# Nanobody design review: a Paraburkholderia helix-turn-helix protein

The target is a helix-turn-helix protein from Paraburkholderia sp. BL23I1N1.

Target sequence: MTKETLIKAIGKEIRARRKLKKLTQAGLALRAEVHPNTVSLIERAQTIAGFDALIDIADALGVPLSQLIKAAEDRGGLR

Starting nanobody, numbered sequentially along the chain: EVQLQASGGGLVQAGGSLRLSCAASGRTLSTHIIAWFRQAPGKEREFVTAILWSDGATSYTDSVKGRFTISRDNAKNTVYLEMNSLKPEDTAVYYCATFPTDDTGDDAGEKQYKYWGQGTQVTVSS

Structure prediction before any mutation:
């Protein structure tokens, strides 16, 4: 347990923090300089985000990537 | 189903402090955002601050940054709003509200909040 569980948890954590920041998917995508479809697919775990995209999204959310990943692991019950 | 109960309002002079509480019951908040809204007489209800339950990440409207602090107590299922340096403009009924973030909708506003507490009055005299 499991790559799929962590990928889903990362997407959900991105969504939660985007909503905390009161951003639409398009708004986050603009800040992160990615396509809006990319944010939607990542949040729904319909694609595997590249490491560069995760870095850019974390920066756009104002959260260290390590903290984003830790929160995702805690959500999934990993560790 | 979540039930919310806000408390701690009162009358205070400008420059003073108050602490509001929002106690939650019913279900776990693990995926929830909990927020405070306020409504002054004759005005639309407005967002004040929010906290993500999972790790305590916060968001603040600009007019309260540096003066208000939101926090949570996992053991008590309670969110607090510490209000310092209060101004007459902070006078309002304060509401706590929450929603689970698992919803796939793209709404970013007040409509997302599914559960609302009763208001608690805060009055700041000059």
């Amino acid at each position: 347990m499991t790559k799929e569980t962590l990928i889903k948890a990362i997407g959900k954590e991105i969504r939660a923090r985007r909503k905390l920041k009161k951003l639409t998917q398009a708004g986050l995508a603009l800040r992160a300089e990615v396509h809006p479809n990319t944010v939607s697919l990542i949040e729904r775990a319909q694609t595997i985000a590249g490491f560069d995209a995760l870095i850019d999204i974390a920066d756009a959310l104002g959260v260290p990537l390590s903290q984003l990943i830790k929160a995702a692991e805690d959500r999934g019950g990993l560790r | 189903e979540v039930q919310l109960q806000a408390s701690g309002g009162g009358l205070v002079q400008a420059g003073g402090s108050l602490r509001l509480s929002c106690a939650a019951s019913g279900r776990t908040l693990s995926t929830h955002i909990i927020a405070w809204f306020r409504q002054a007489p004759g005005k639309e209800r407005e967002f004040v601050t929010a906290i993500l339950w999972s790790d305590g990440a916060t968001s603040y409207t600009d007019s309260v940054k540096g003066r208000f602090t939101i926090s949570r107590d996992n053991a008590k299922n309670t969110v607090y709003l510490e209000m310092n340096s209060l101004k007459p403009e902070d006078t309002a009924v304060y509401y706590c509200a929450t929603f689970p973030t698992d919803d796939t909708g793209d709404d970013a506003g007040e409509k997302q909040y599914k559960y609302w507490g009763q208001g608690t009055q805060v009055t700041v005299s000059s």

All structures and outcomes here come from computational predictions of the interface, not from measurements.

## The CDR loops around target A16, K19 and L20

The first variant makes the replacements I33Y+T101P+D106Y in the starting nanobody, which serves as the parent sequence. I33 in CDR1 packs against target K19 and L20. In CDR3, T101 rests on target A16, while D106 forms a salt bridge with target R18, lies against T24 and Q25, and hydrogen-bonds to the Q25 backbone. This variant should bind far less tightly than the parent, and it has no reliable pose. Tyrosine removes a charge and proline constrains the loop, but neither effect is tested alone.

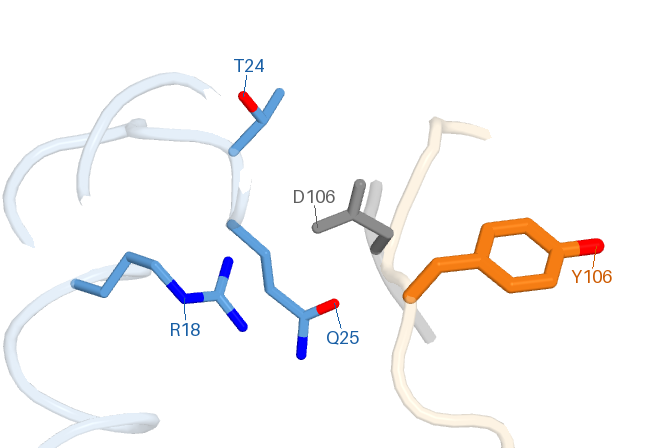
D106Y beside target R18, T24 and Q25, with the old side chain in gray, the new one in orange and target residues in blue. Here and below, any dashes link polar atoms that lie close in one sampled model; the text goes by what most predictions agree on, which may be fewer bonds.

In L52I+D103S+A108G, the original L52 of CDR2 sits on target A16, while in CDR3 D103 grazes target R15 and K19 and A108 leans on target K22. The predicted verdict is strongly unfavorable, and the nanobody's placement becomes uncertain. Isoleucine branches closer to the backbone than leucine, and glycine loosens a loop, so even these modest changes could disturb the fit.

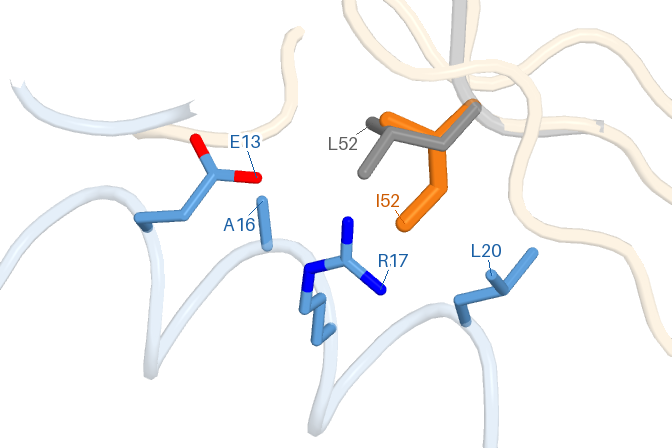
L52I overlaid on the parent's pose, with target E13, A16, R17 and L20.

T31Y+I51F+T58P replaces peripheral residues: T31 in CDR1 just reaches target R75, and I51 and T58 in CDR2 skim target L20. The prediction flags a possible large affinity loss, with no dependable binding mode. Such light contacts do not explain it, though a ring or proline in CDR2 might distort the nanobody itself.

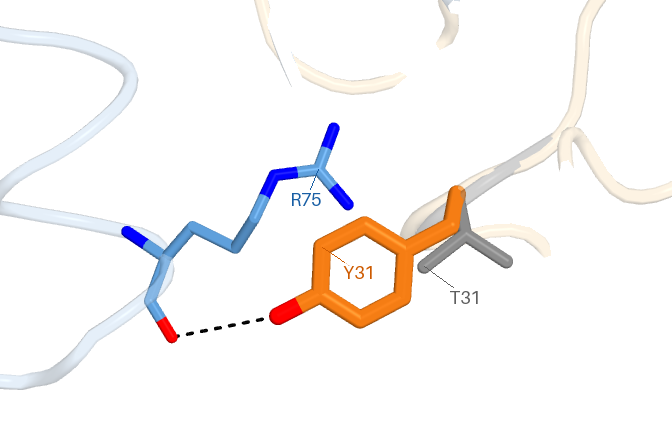
T31Y near target R75.

L52Y+T101V+T104W alters L52 and T101, both against target A16, and T104, which brushes target R15. Modelled binding drops sharply, and the arrangement of the complex is in doubt. The aromatic rings may be hard to accommodate, and valine lacks threonine's hydroxyl.

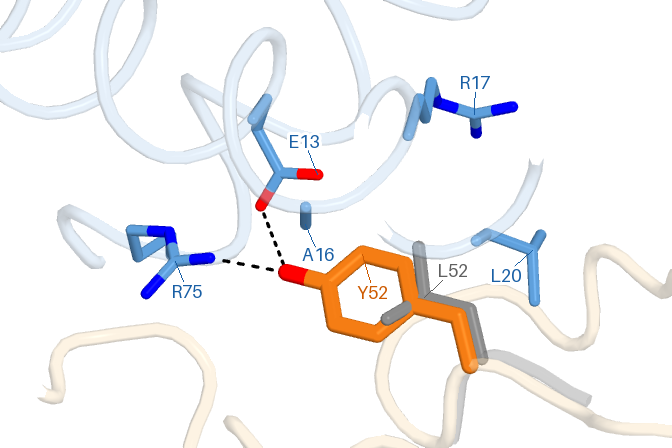
L52Y among target E13, A16, R17, L20 and R75.

Next comes L52T+S59T+D103L. L52 covers target A16, D103 lightly meets target R15 and K19, and S59 in CDR2 both packs against target L20 and hydrogen-bonds to its backbone. The combination is expected to weaken binding greatly and yields no trustworthy pose. Threonine at 59 keeps a hydroxyl, so preserving that group is apparently not enough in this company.

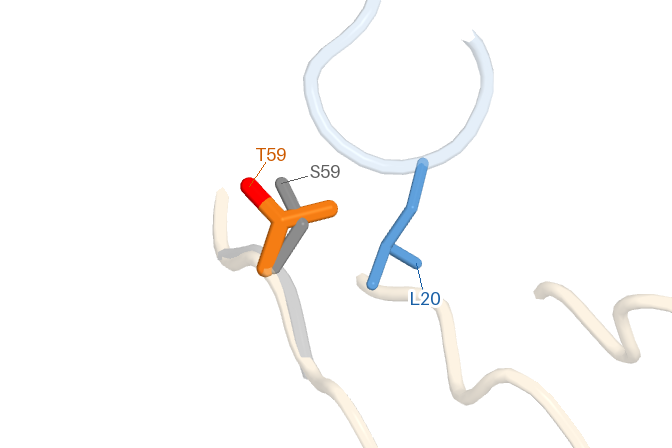
S59T overlaid on the parent's pose, next to target L20.

S59L+T101W+D107S changes S59 at target L20, T101 at target A16, and D107, which has only a glancing contact with target K19. The variant should bind much more weakly than the parent, and its position is unresolved. Leucine cannot supply serine's side-chain hydrogen bond and tryptophan needs far more room than threonine, so either could contribute.

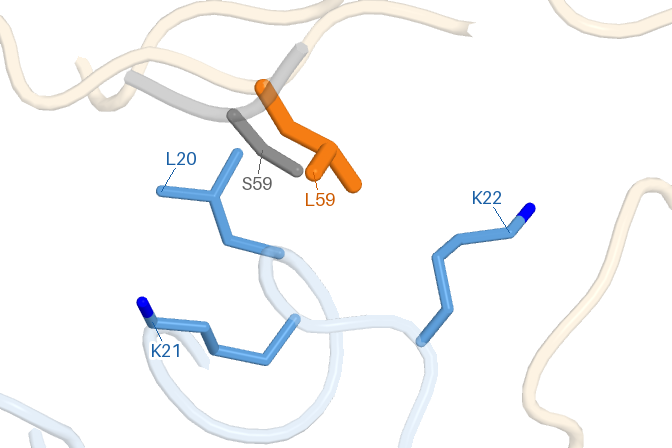
S59L beside target L20, K21 and K22.

In A50F+L52V+Q112R, the starting A50 of CDR2 hardly reaches target L20, L52 lies on target A16, and Q112 of CDR3 hydrogen-bonds to target K19. The computed verdict is heavily unfavorable, without a credible pose. Arginine introduces positive charge near a target lysine, a plausible liability, although the CDR2 replacements also change the packing surface.

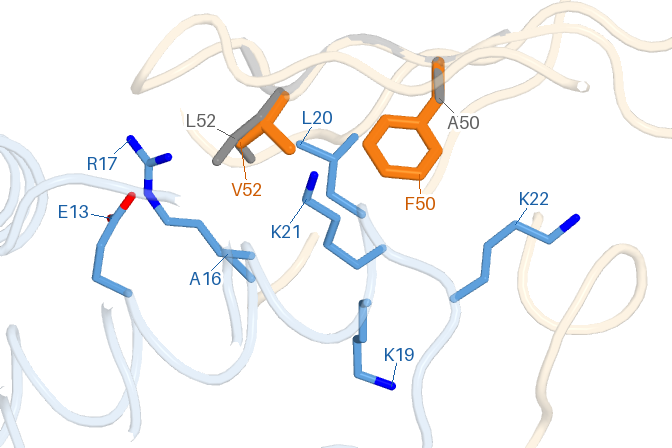
L52V and A50F overlaid on the parent's pose, with target A16, K19, L20 and nearby residues.

T58A+S59I+D106S removes T58's faint contact with target L20, S59's hydrogen bond there, and the D106 carboxylate that pairs with target R18. The model flags a possible steep loss of affinity and cannot place the nanobody with confidence. Giving up these polar interactions together is a reasonable, though unproven, explanation.

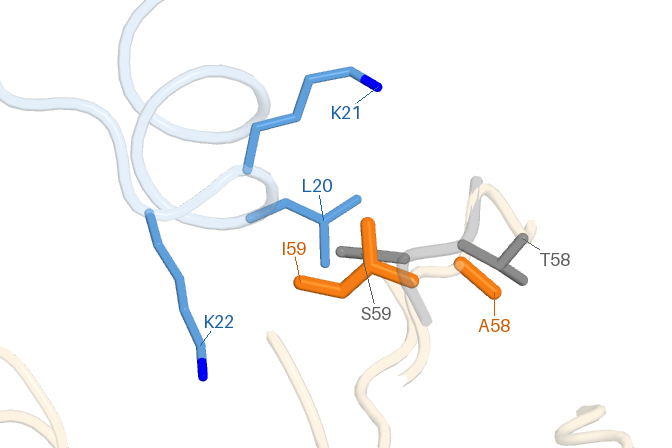
S59I and T58A near target L20, K21 and K22.

## Binder positions 112, 58 and 54 and their neighbors

Q112W alone replaces the CDR3 glutamine that hydrogen-bonds to target K19. Predicted binding goes down, and the pose is too uncertain to assign contacts to the tryptophan. In this sequence the ring apparently fails to compensate for the lost amide.

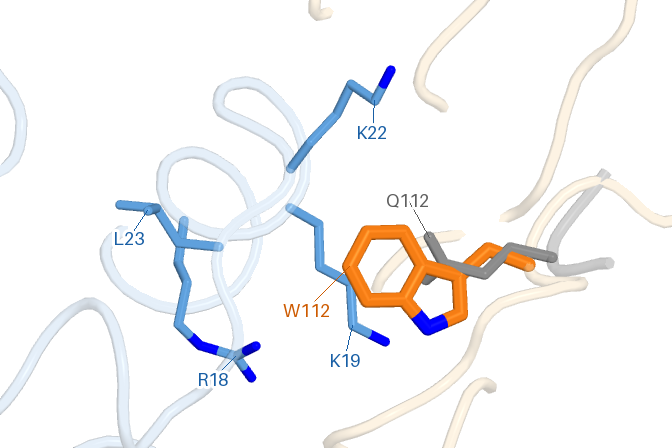
Q112W with target R18, K19, K22 and L23.

T58D changes a CDR2 residue in marginal contact with target L20. It is expected to improve binding, and the variant becomes the parent sequence. D58 makes the same slight contact, so the contacts do not account for the gain. Longer-range attraction to this lysine- and arginine-rich target surface is one possibility.

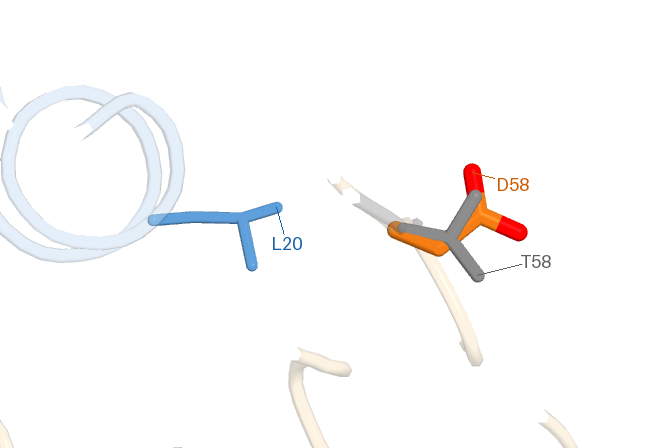
T58D next to target L20.

S54H+G105D+Q112W builds on that parent, where S54 in CDR2 has no consistent target contact, G105 in CDR3 grazes target K19, and Q112 hydrogen-bonds to and packs against the same lysine. The variant should bind more tightly, and all three replacements carry forward.

H54 hydrogen-bonds to target E13 and packs against target A71, R75 and L78, extending the interface. W112 lies against target K19 and K22, whose long aliphatic stems suit an aromatic face. The backbones of binder D105 and D103 both hydrogen-bond to target K19. No single replacement can take the credit, and since Q112W alone is predicted to weaken the starting design, its value seems to depend on the surrounding sequence.

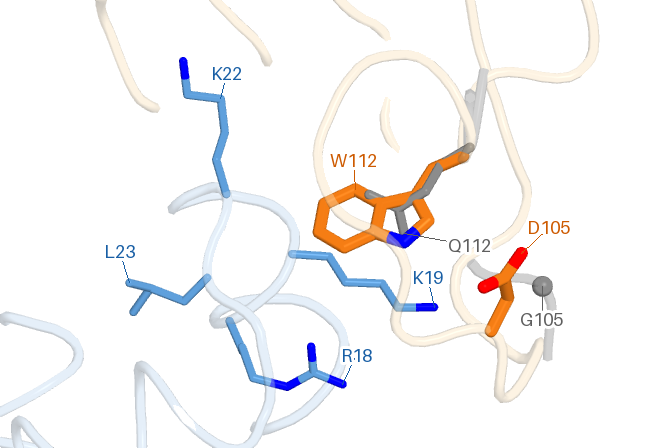
Q112W and G105D beside target R18, K19, K22 and L23.

## Contacts along the target helix from E13 to L20

In I33F+D55E+D105G, the parent's I33 packs on target K19 and L20, and the D105 backbone bonds to target K19. D55 in CDR2 forms a salt bridge with target R17 while sitting close to the like-charged target E13. The predicted verdict is very unfavorable, and no pose can be trusted. Glutamate keeps the charge but changes its reach, phenylalanine adds bulk, and glycine adds flexibility, any of which might matter.

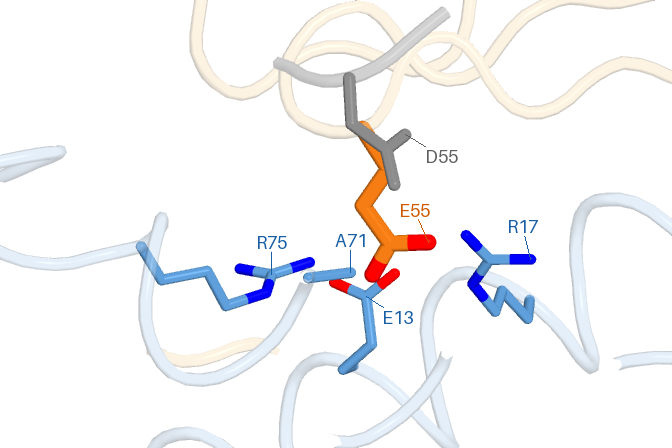
D55E overlaid on the parent's pose, with target E13, R17, A71 and R75.

T31Y+L52N+D55Y replaces T31, now brushing target L78 and R79, along with L52 on target A16 and D55 at target R17. The prediction flags a possible major affinity loss and leaves the binding mode unsettled. Tyrosine would relieve repulsion from target E13 but forfeit the salt bridge, while asparagine puts a polar group on a nonpolar contact.

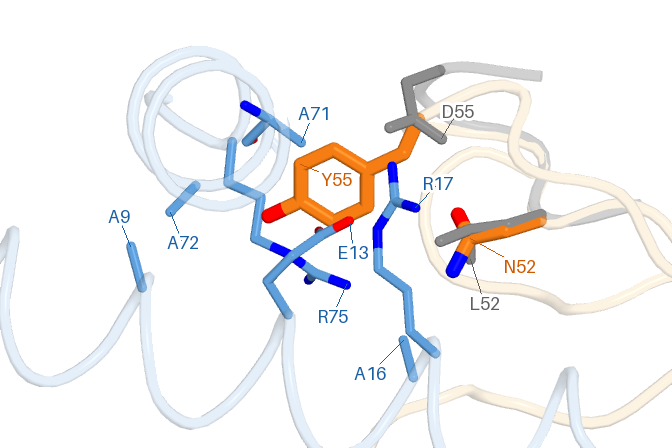
D55Y and L52N overlaid on the parent's pose, with target E13, A16, R17 and nearby residues.

I33V+D103Q+D105R changes three residues that meet target K19: I33 packs against it and target L20, while D103 and D105 bond to it through their backbones. Computed binding falls a long way. V33 keeps only the contact with target L20, and neither Q103 nor R105 engages the target consistently. The shorter side chain and a more positive CDR3 may together loosen the hold on target K19.

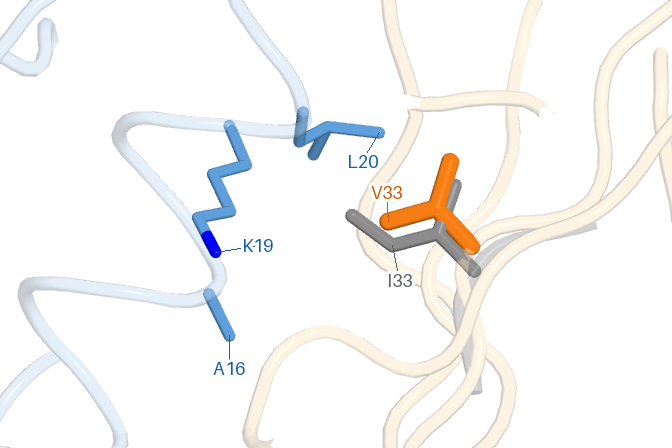
I33V near target A16, K19 and L20.

S59R alone replaces the serine resting on target L20. It is expected to weaken binding severely. R59 still packs on target L20 and reaches target K22, bringing like charges together, and a new hydrogen bond from binder H54 to target R75 does not offset the loss. Repulsion probably contributes. Size may matter too, since the variants with threonine, leucine or isoleucine here also fare badly, albeit alongside other replacements.

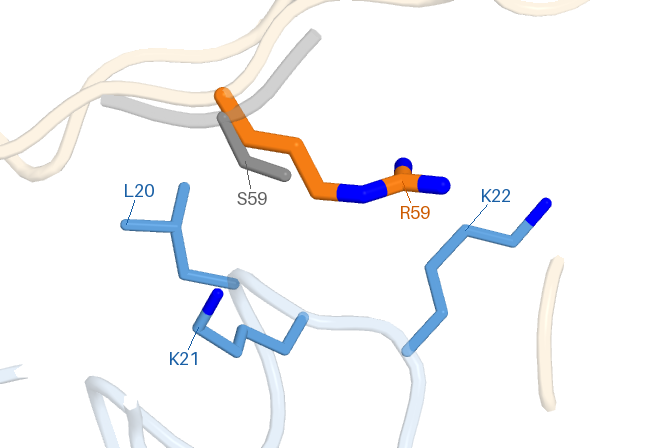
S59R beside target L20, K21 and K22.

## The edge of the interface at target R75

In L52N+H54Y+D105V, the parent's L52 touches target A16, H54 spans target E13, A71, R75 and L78, and D105 makes its backbone bond to target K19. The variant should bind far more weakly, and its orientation is unreliable. Tyrosine may not reproduce histidine's hydrogen-bond geometry, but the polar residue at 52 and the lost charge at 105 are also candidates.

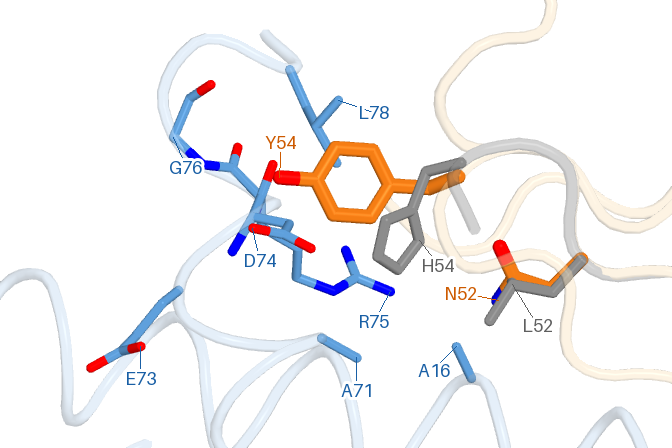
H54Y and L52N overlaid on the parent's pose, with target A16, A71, R75, L78 and nearby residues.

T31D+P100D+T104D replaces T31, which skims target L78 and R79, and two CDR3 residues: P100, with no steady contact, and T104, just touching target R15. The predicted verdict is favorable, and this variant becomes the parent sequence.

D31 forms a salt bridge with target R75, while D100 and D104 make no lasting contact. The binder's T101 gains a backbone hydrogen bond to target K19, and its D102 packs against target K12. In exchange, binder H54 leaves target L78, and binder D106 gives up its salt bridge to target R18 and its packing on Q25. Better charge complementarity and a shifted CDR3 could explain the gain, but the replacements are not tested separately.

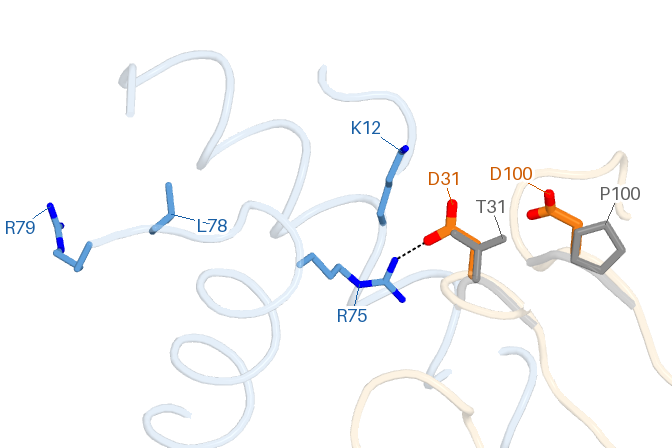
T31D and P100D with target K12, R75, L78 and R79.

## What the target wants from a binder

The best design overall carries T31D+S54H+T58D+P100D+T104D+G105D+Q112W. It is predicted to bind far better than the starting nanobody, with a confidently modelled interface.

Final sequence: EVQLQASGGGLVQAGGSLRLSCAASGRTLSDHIIAWFRQAPGKEREFVTAILWHDGADSYTDSVKGRFTISRDNAKNTVYLEMNSLKPEDTAVYYCATFDTDDDDDDAGEKWYKYWGQGTQVTVSS

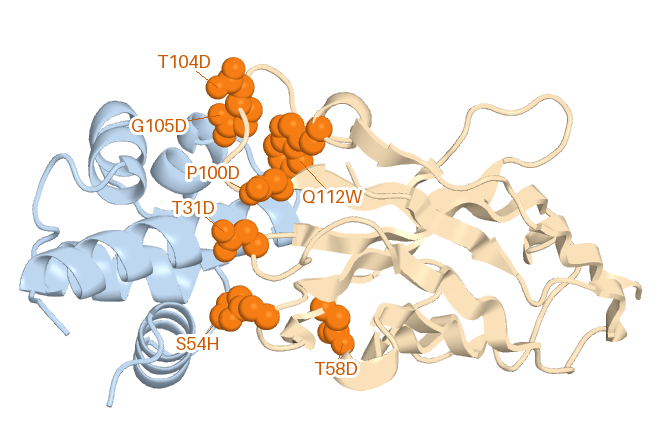
The final complex, with the target in pale blue, the binder in pale orange and side chains that differ from the start as orange spheres.

The predictions favor a nonpolar center over target A16, K19, L20 and K22. Binder L52 and T101 cover A16, I33 and F99 pack on K19, and framework F47 meets K22. W112 bridges both target lysines, although it is favored only in combination. Binder I33 and the small, hydrogen-bonding S59 hold target L20, and the backbones of binder T101 and D103 bond to target K19, so the shape of CDR3 probably matters as well.

Around that center, the predictions favor acidic side chains facing the target's basic ones: binder D31 with target R75, D55 with R17, D102 with K12, and D105 with R18. Aspartate is also favored at binder position 58, without a salt bridge to explain it. Histidine at binder position 54 suits the edge, offering a hydrogen bond to target E13 and a ring against target A71 and R75.

The clearest thing to avoid is a large, positive side chain at binder position 59, beside target K22. Every variant that replaces binder I33, L52 or T101, or removes an aspartate, is also predicted to bind much worse. Those variants all combine several replacements and most lack a dependable pose, so they argue for caution without showing that each residue is essential.